A lone tyrosine, the only aromatic residue of the site, sat among aliphatic, polar and charged side chains on the target, an HTH iclR-type domain-containing protein from Caulobacter. Replacements were tried in a 92-residue helical minibinder, each candidate being built from and compared with the best design so far, the working design. All structures and binding outcomes were computed predictions, not laboratory measurements.

Target sequence: MSPQTPPAVVRNHLSLGADFSLRFLALFSPMFDGDVVMTLVFVAAVQASTQHLRQGGRGVTLPGAFFADELRRPTSISALARSLAMPVETTRRYVIKLAARGWIQRTSAGGVQVTSSALARPDIQAALAANSANLERLAADLRRLARLREA

Starting binder: DEDREERRRELYAILMRFHRLFLATLDNIGEDAQRDNDAIKAEHEASGDDDDDEEELDRKLDAVDKEYNRKLTAAILGYAAFNRKINPLIDA

In silico complex, binder last:
């Protein structure tokens, strides 16, 4: 943490971030019958597959509701476990469960990749749209808090 | 307005404390699952026996996963319930 970040700002960001995060889980967990762990592993797999595009901002200008299949990269079970702070063996077993349900697939090199059919699902698309609205709400709230601190 | 801002600061402090407790709970749940996984695998290795023990191993590991899932889900839902109750008070 930067010594220039006031504790009150950190606290306010925690509250807004928690609200966004919980709304995110509420949008996606019904697709996994309310299984929050399965939801987290799936979302981590989606996020890992496009991290390289987000780091450079290159994905911002790409058209379409989701990235083309050839732009997504597989990720390892170890990487997923690390990103989620989950036991590796537990993560592996959830990967197997998700693969059995068609949400992800295992590559020949043992990597994990979200299937195109999963991303094309209408409920996934609707949840992404609702999540976009939640992101705009978070952004507006952050701007409001910044104005209140300057007043 | 100053009373409203003081109330907001107090509510945010409570939220921060609860968040830290939530994170510590998640860490404990993960550590418990790892410890259980390790113990079950060590027991299996010590038996050193036949293929029928592989089905028993899978059942034991699946039970650890179900307990991990139950605990994690309960912690997240409790955290969600707390946030749902406190957020309107902060906005009021």
């Amino acid at each position: 943490m930067s010594p220039q970040t006031p504790p009150a700002v950190v606290r306010n960001h925690l509250s807004l971030g928690a609200d966004f995060s919980l709304r995110f889980l509420a949008l996606f967990s019904p697709m996994f019958d309310g299984d929050v762990v399965m939801t987290l592993v799936f979302v981590a797999a989606v996020q890992a597959s496009t991290q390289h595009l987000r780091q450079g901002g290159r994905g911002v200008t790409l058209p379409g509701a989701f990235f083309a299949d050839e732009l997504r990269r597989p990720t390892s079970i170890s990487a997923l476990a690390r990103s989620l702070a989950m036991p590796v063996e537990t993560t592996r077993r959830y990967v197997i469960k998700l693969a059995a349900r068609g949400w992800i697939q295992r590559t020949s090199a043992g990597g994990v990749q979200v299937t195109s059919s999963a991303l094309a699902r209408p409920d996934i698309q609707a949840a992404l749209a609702a999540n976009s609205a939640n992101l705009e709400r978070l952004a507006a709230d952050l701007r409001r808090l910044a104005r209140l601190r300057e007043a | 307005d100053e009373d409203r801002e003081e109330r907001r600061r107090e509510l945010y402090a409570i939220l921060m404390r609860f968040h830290r407790l939530f994170l510590a709970t998640l860490d404990n749940i993960g550590e418990d699952a790892q410890r259980d996984n390790d113990a079950i695998k060590a027991e299996h290795e010590a038996s050193g026996d036949d293929d029928d023990d592989e089905e028993e191993l899978d059942r034991k590991l699946d039970a650890v996963d179900k307990e991990y899932n139950r605990k994690l889900t309960a912690a997240i839902l409790g955290y969600a319930a707390f946030n749902r109750k406190i957020n309107p008070l902060i906005d009021a």

## Candidate 1: Q34E

Q34E replaced a glutamine in helix 1 of the starting binder, which had no reliable placement on the target. The modeled complex suggested that the replacement tightened binding. Glu34 rested against target Pro87, although that contact did not explain the preference for an acid. This became the working design.

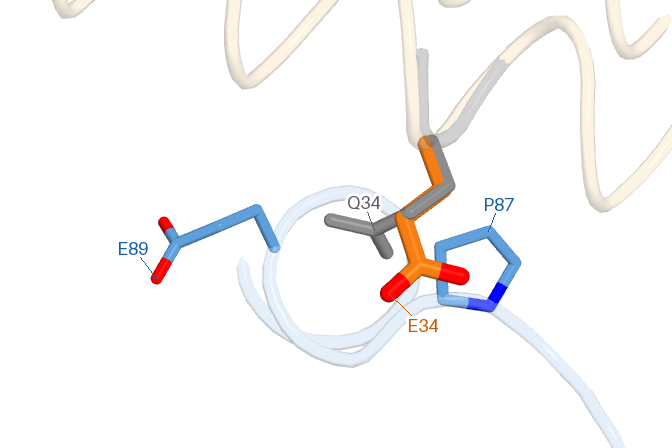
Q34E near target Pro87 and Glu89, with the old side chain gray, the new one orange and target residues blue. The close-ups each come from a single predicted structure, whose polar contacts are dashed; the description keeps to bonds found in a majority of the models.

## Candidate 2: N87D

N87D put a charge on a helix 2 residue that had hydrogen-bonded to target Ser15. The predicted binding outcome was a loss. The binder could no longer be placed reliably, perhaps because a still fragile interface depended on that bond. Asn87 stayed.

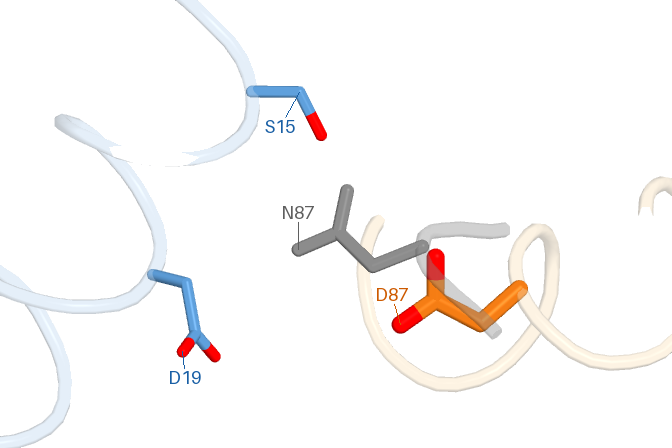
N87D laid onto the earlier design's pose, near target Ser15 and Asp19.

## Candidate 3: Y12L and I76V

Y12L replaced a helix 1 tyrosine with no consistent target contact, and I76V shortened a helix 2 residue that grazed target Leu22, Leu25 and Val36. The pair was predicted to hurt binding. No dependable complex emerged, and neither replacement could be blamed alone. Both were dropped.

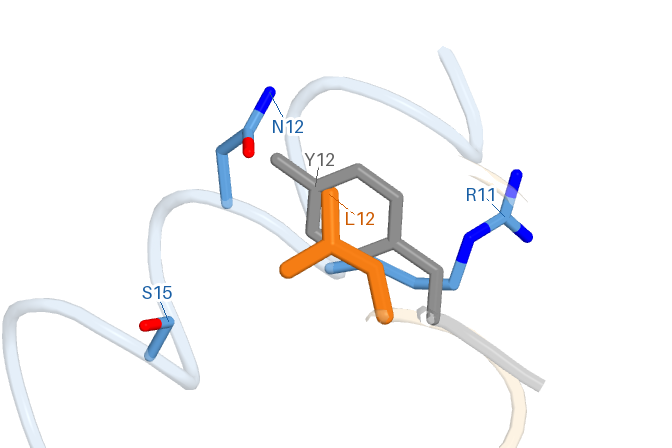
Y12L near target Arg11, Asn12 and Ser15.

## Candidate 4: D91W

D91W replaced an aspartate late in helix 2 that had no lasting contact with the target. Modeled binding dropped. The binder lost its defined placement for reasons the contacts did not reveal, and Asp91 was retained.

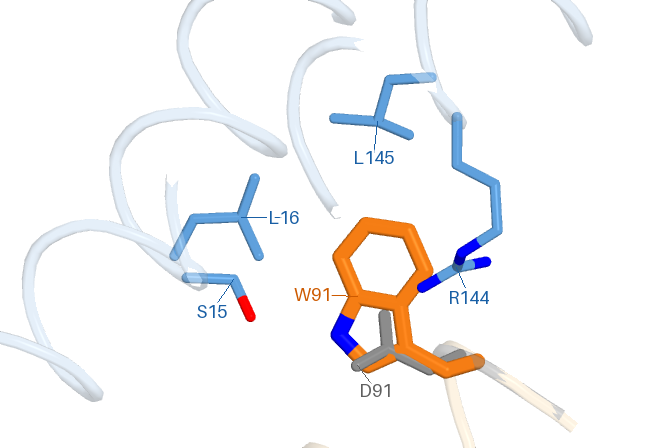
D91W near target Ser15, Leu16, Arg144 and Leu145.

## Candidate 5: E34R and D91Y

E34R reversed the charge lying against target Pro87, while D91Y put an aromatic ring in place of the binder's unengaged Asp91. With both in the sequence, expected affinity was lower. The placement again became uncertain. Either replacement could have been responsible, and neither was kept.

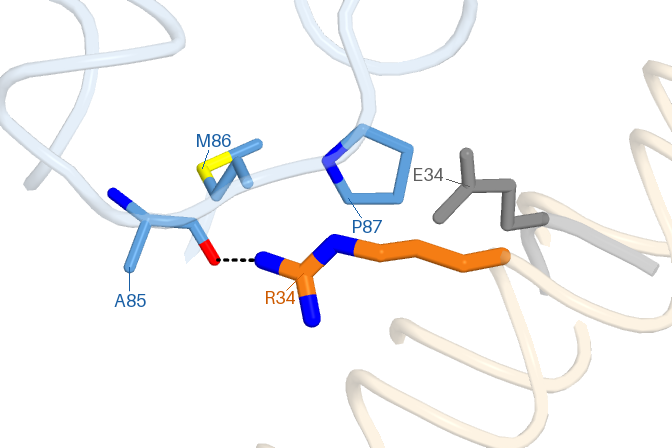
E34R near target Ala85, Met86 and Pro87.

## Candidate 6: D65A

D65A removed a helix 2 carboxylate that lay against target Arg93 in a salt bridge. Under this variant, the predicted interaction was strongly favored. Ala65 fitted against target Arg93 and Tyr94, and binder Asp58 took up a salt bridge to that arginine. Binder Leu61 and Asn69 met target Glu89 and Tyr94, respectively, while binder Asn37 lost its hydrogen bonds to target Thr90 and Arg93. The small methyl group probably let the helix seat more closely. D65A was carried forward.

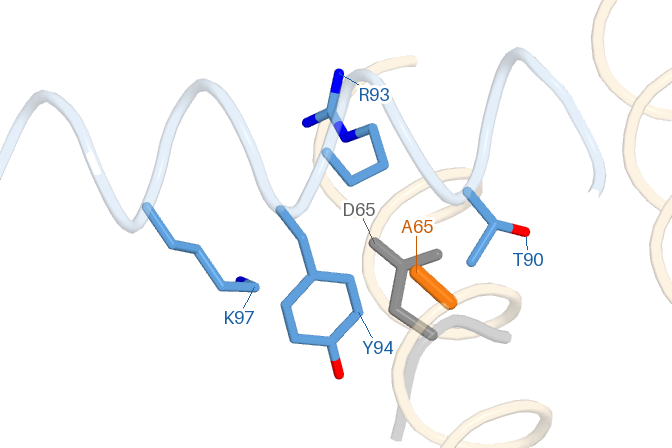
D65A near target Thr90, Arg93, Tyr94 and Lys97.

## Candidate 7: L15A and N37H

In helix 1, L15A trimmed a leucine touching target Leu14, and N37H enlarged a residue touching target Glu89. The modeled complex suggested much looser binding. Ala15 had no steady partner, His37 contacted target Glu89 and Thr90, and binder Leu61 parted from that glutamate. Lost hydrophobic contact, crowding by histidine or both may have contributed. The pair was discarded.

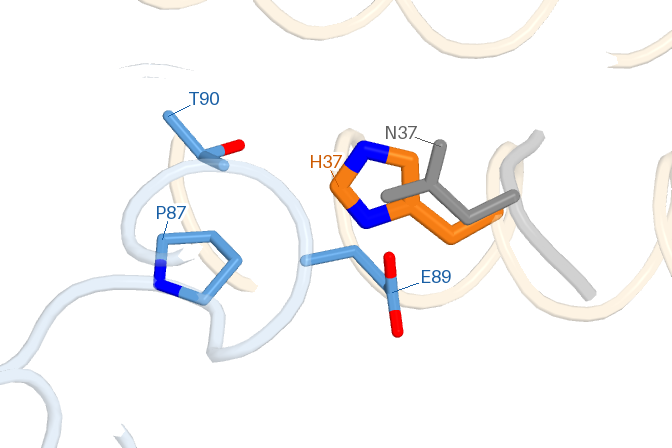
N37H near target Pro87, Glu89 and Thr90.

## Candidate 8: Y12D

Y12D replaced the binder tyrosine that by now leaned on target Arg11. The computed binding outcome was a wash. Asp12 kept that contact and added a salt bridge, but binder Leu15 left target Leu14 and binder Asn87 lost its hydrogen bond to target Ser15. The gain and losses may have canceled. Tyr12 remained.

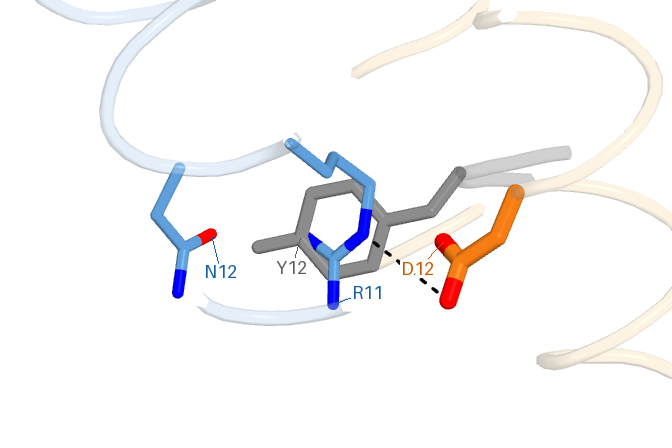
Y12D near target Arg11 and Asn12.

## Candidate 9: Y68N

Y68N removed a helix 2 ring that lay across target Val37, Met86, Pro87 and Thr90. The change was predicted to hurt binding severely. Of those partners Asn68 kept only Thr90, adding a hydrogen bond to target Tyr94. Binder Asn69 switched to a backbone hydrogen bond with that tyrosine, and binder Asn37 and Leu72 picked up target Thr90 and Val37, respectively. These contacts apparently could not substitute for a broad ring covering a largely nonpolar patch. Tyr68 was retained.

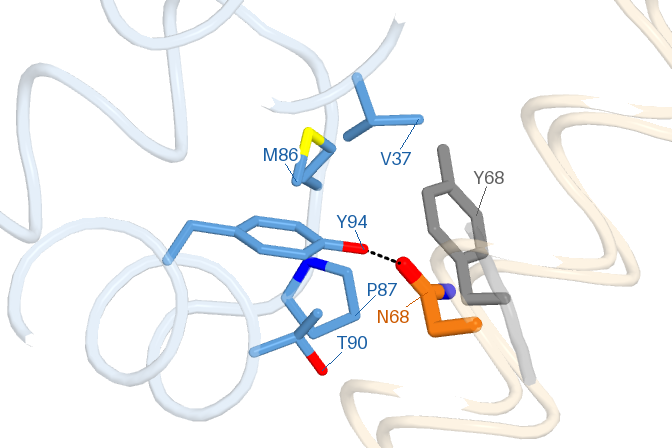
Y68N near target Val37, Met86, Pro87, Thr90 and Tyr94.

## Candidate 10: I86V

I86V shortened a helix 2 residue with no persistent target contact. Predicted binding stayed level. Val86 was equally unengaged, which probably explained the tolerance, and the working design was unchanged.

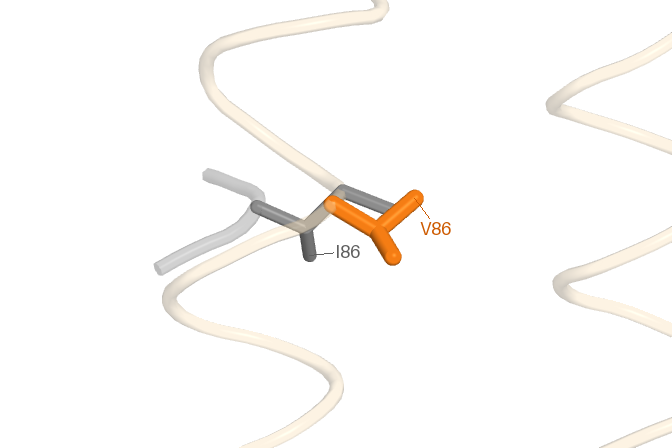
I86V, with no target residue close enough to be drawn.

## Candidate 11: G30K and N37D

In helix 1, G30K added a side chain where glycine had only brushed target Pro87, and N37D put an acid where asparagine had touched target Glu89. Once both were present, expected affinity was higher. Lys30 lay along the target loop of Ala85, Met86 and Pro87, binder Ala33 also reached that proline, and Asp37 still touched target Glu89. Lysine's long aliphatic stem may have improved packing, and replacing glycine may have steadied the helix, but neither replacement was tested alone. Both entered the working design.

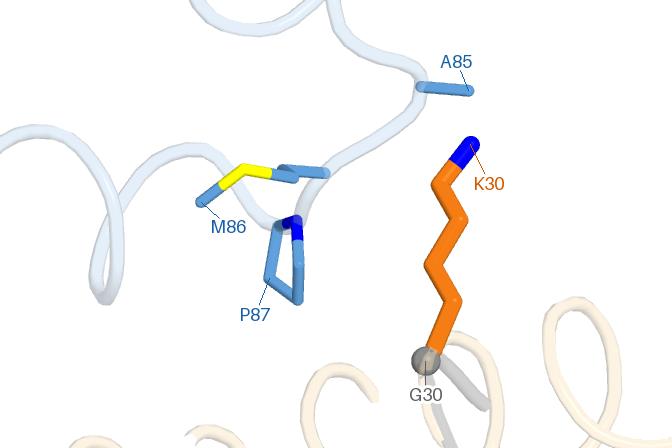
G30K near target Ala85, Met86 and Pro87.

## Candidate 12: M16I

M16I put a branched side chain in place of a helix 1 methionine resting on target Arg11 and Leu14. The modeled interaction was essentially unaffected. Ile16 only skimmed target Leu14, suggesting that methionine's fuller contact contributed little. The replacement was not adopted.

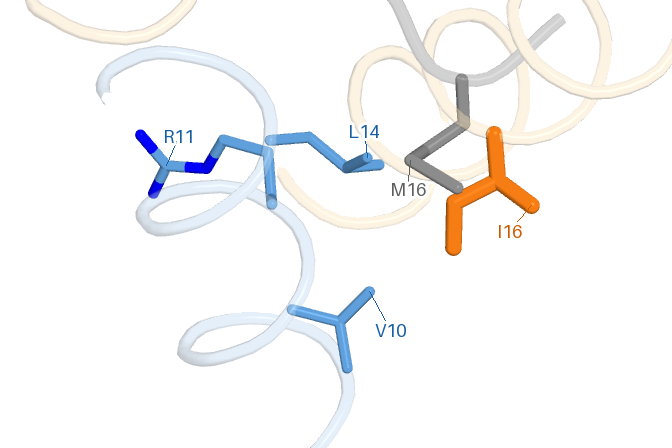
M16I near target Val10, Arg11 and Leu14.

## Candidate 13: Y12D and E34D

Y12D removed a ring that touched target Arg11 and now hydrogen-bonded to target Asn12, while E34D shortened the acid against target Pro87. The modeled complex suggested no real change in binding. Asp12 again formed a salt bridge with the arginine, and Asp34 still reached the proline. Each plausibly did about as much as its predecessor. Neither was carried forward.

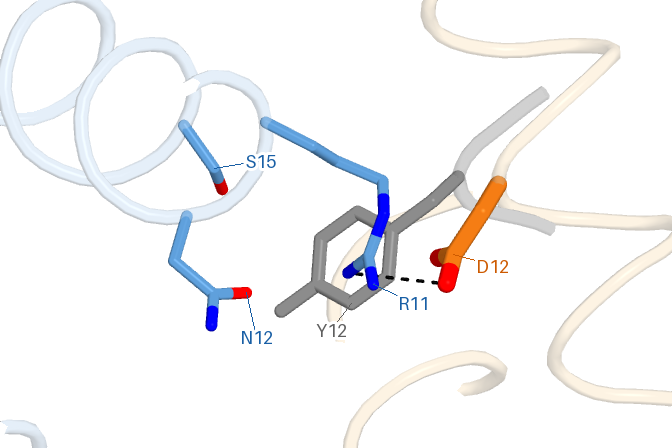
Y12D near target Arg11, Asn12 and Ser15.

## Candidate 14: A65Q

A65Q lengthened the binder alanine, which now sat against target Thr90 and Arg93. The predicted binding outcome was a large loss. Gln65 touched target Arg93 and Tyr94 and hydrogen-bonded to the arginine, but binder Asn69 lost its packing against the tyrosine. Both aspartate and glutamine had thus fared far worse than alanine despite making polar contacts, which pointed to limited room. Ala65 stayed.

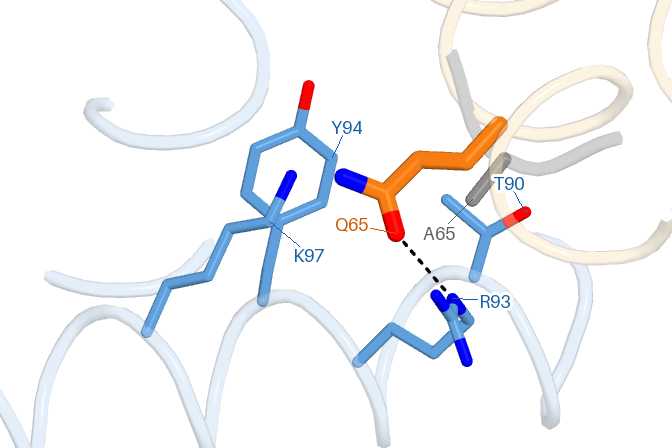
A65Q near target Thr90, Arg93, Tyr94 and Lys97.

## Candidate 15: N87D

N87D was tried again, with binder Asn87 now only grazing target Ser15. The change was predicted to be neutral for binding. Asp87 kept the faint contact, binder Tyr12 gained a hydrogen bond to the backbone of target Pro7, and binder Asp62 lost its salt bridge to target Arg93. The interface probably depended less on this position than it had in candidate 2. The replacement was not kept.

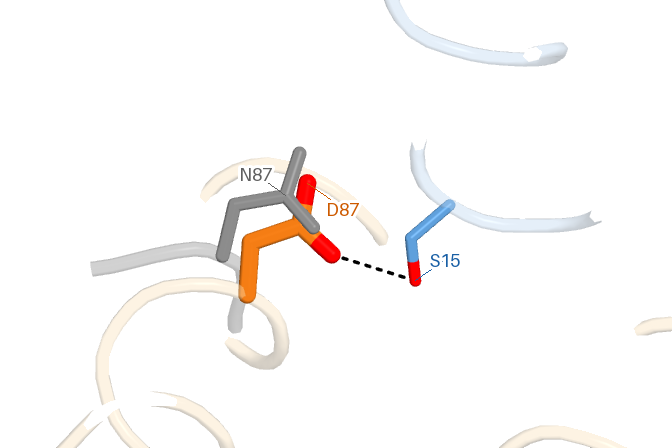
N87D near target Ser15.

## The resulting design

The best design was candidate 11, carrying G30K, Q34E, N37D and D65A. Its interface was modeled with confidence, and its predicted binding was far better than that of the start.

Final binder: DEDREERRRELYAILMRFHRLFLATLDNIKEDAERDDDAIKAEHEASGDDDDDEEELDRKLDAVAKEYNRKLTAAILGYAAFNRKINPLIDA

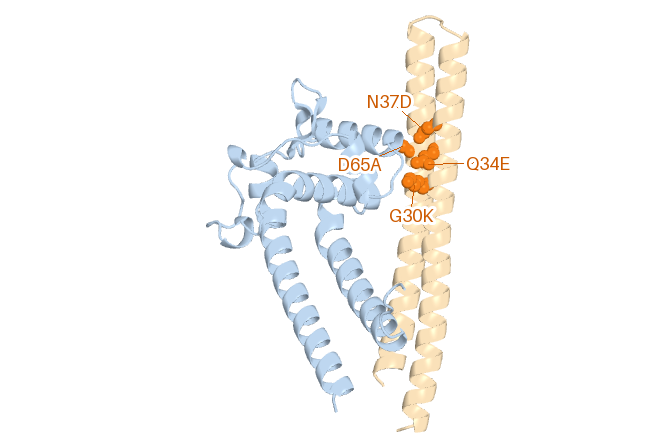
The whole final complex, with the target pale blue, the binder pale orange and side chains that differ from the start as orange spheres.

The predictions favored close packing of binder helix 2 around target Thr90, Arg93 and Tyr94. The clearest preferences were for a small side chain, alanine, at binder position 65 and a broad aromatic one, tyrosine, at position 68, covering target Val37, Met86, Pro87 and Thr90. Nearby, binder Asn69 hydrogen-bonded to target Asp35 and Tyr94. Salt bridges joined binder Asp58 to target Arg93, binder Asp62 to target Arg93 and Lys97, and binder Lys41 to target Glu89, although none of these polar positions was varied.

On binder helix 1, the predictions favored an acid of either length at position 34 beside target Pro87, and Lys30 along the same loop when paired with Asp37. Binder positions 12, 16 and 86 tolerated aspartate, isoleucine and valine, respectively, and position 87 accepted aspartate only in the later design. The predictions argued against pairing Ala15 with His37 and, in an early design, against tryptophan at position 91. Above all, they disfavored enlarging position 65 or giving up the ring at position 68, even in return for a salt bridge or hydrogen bond.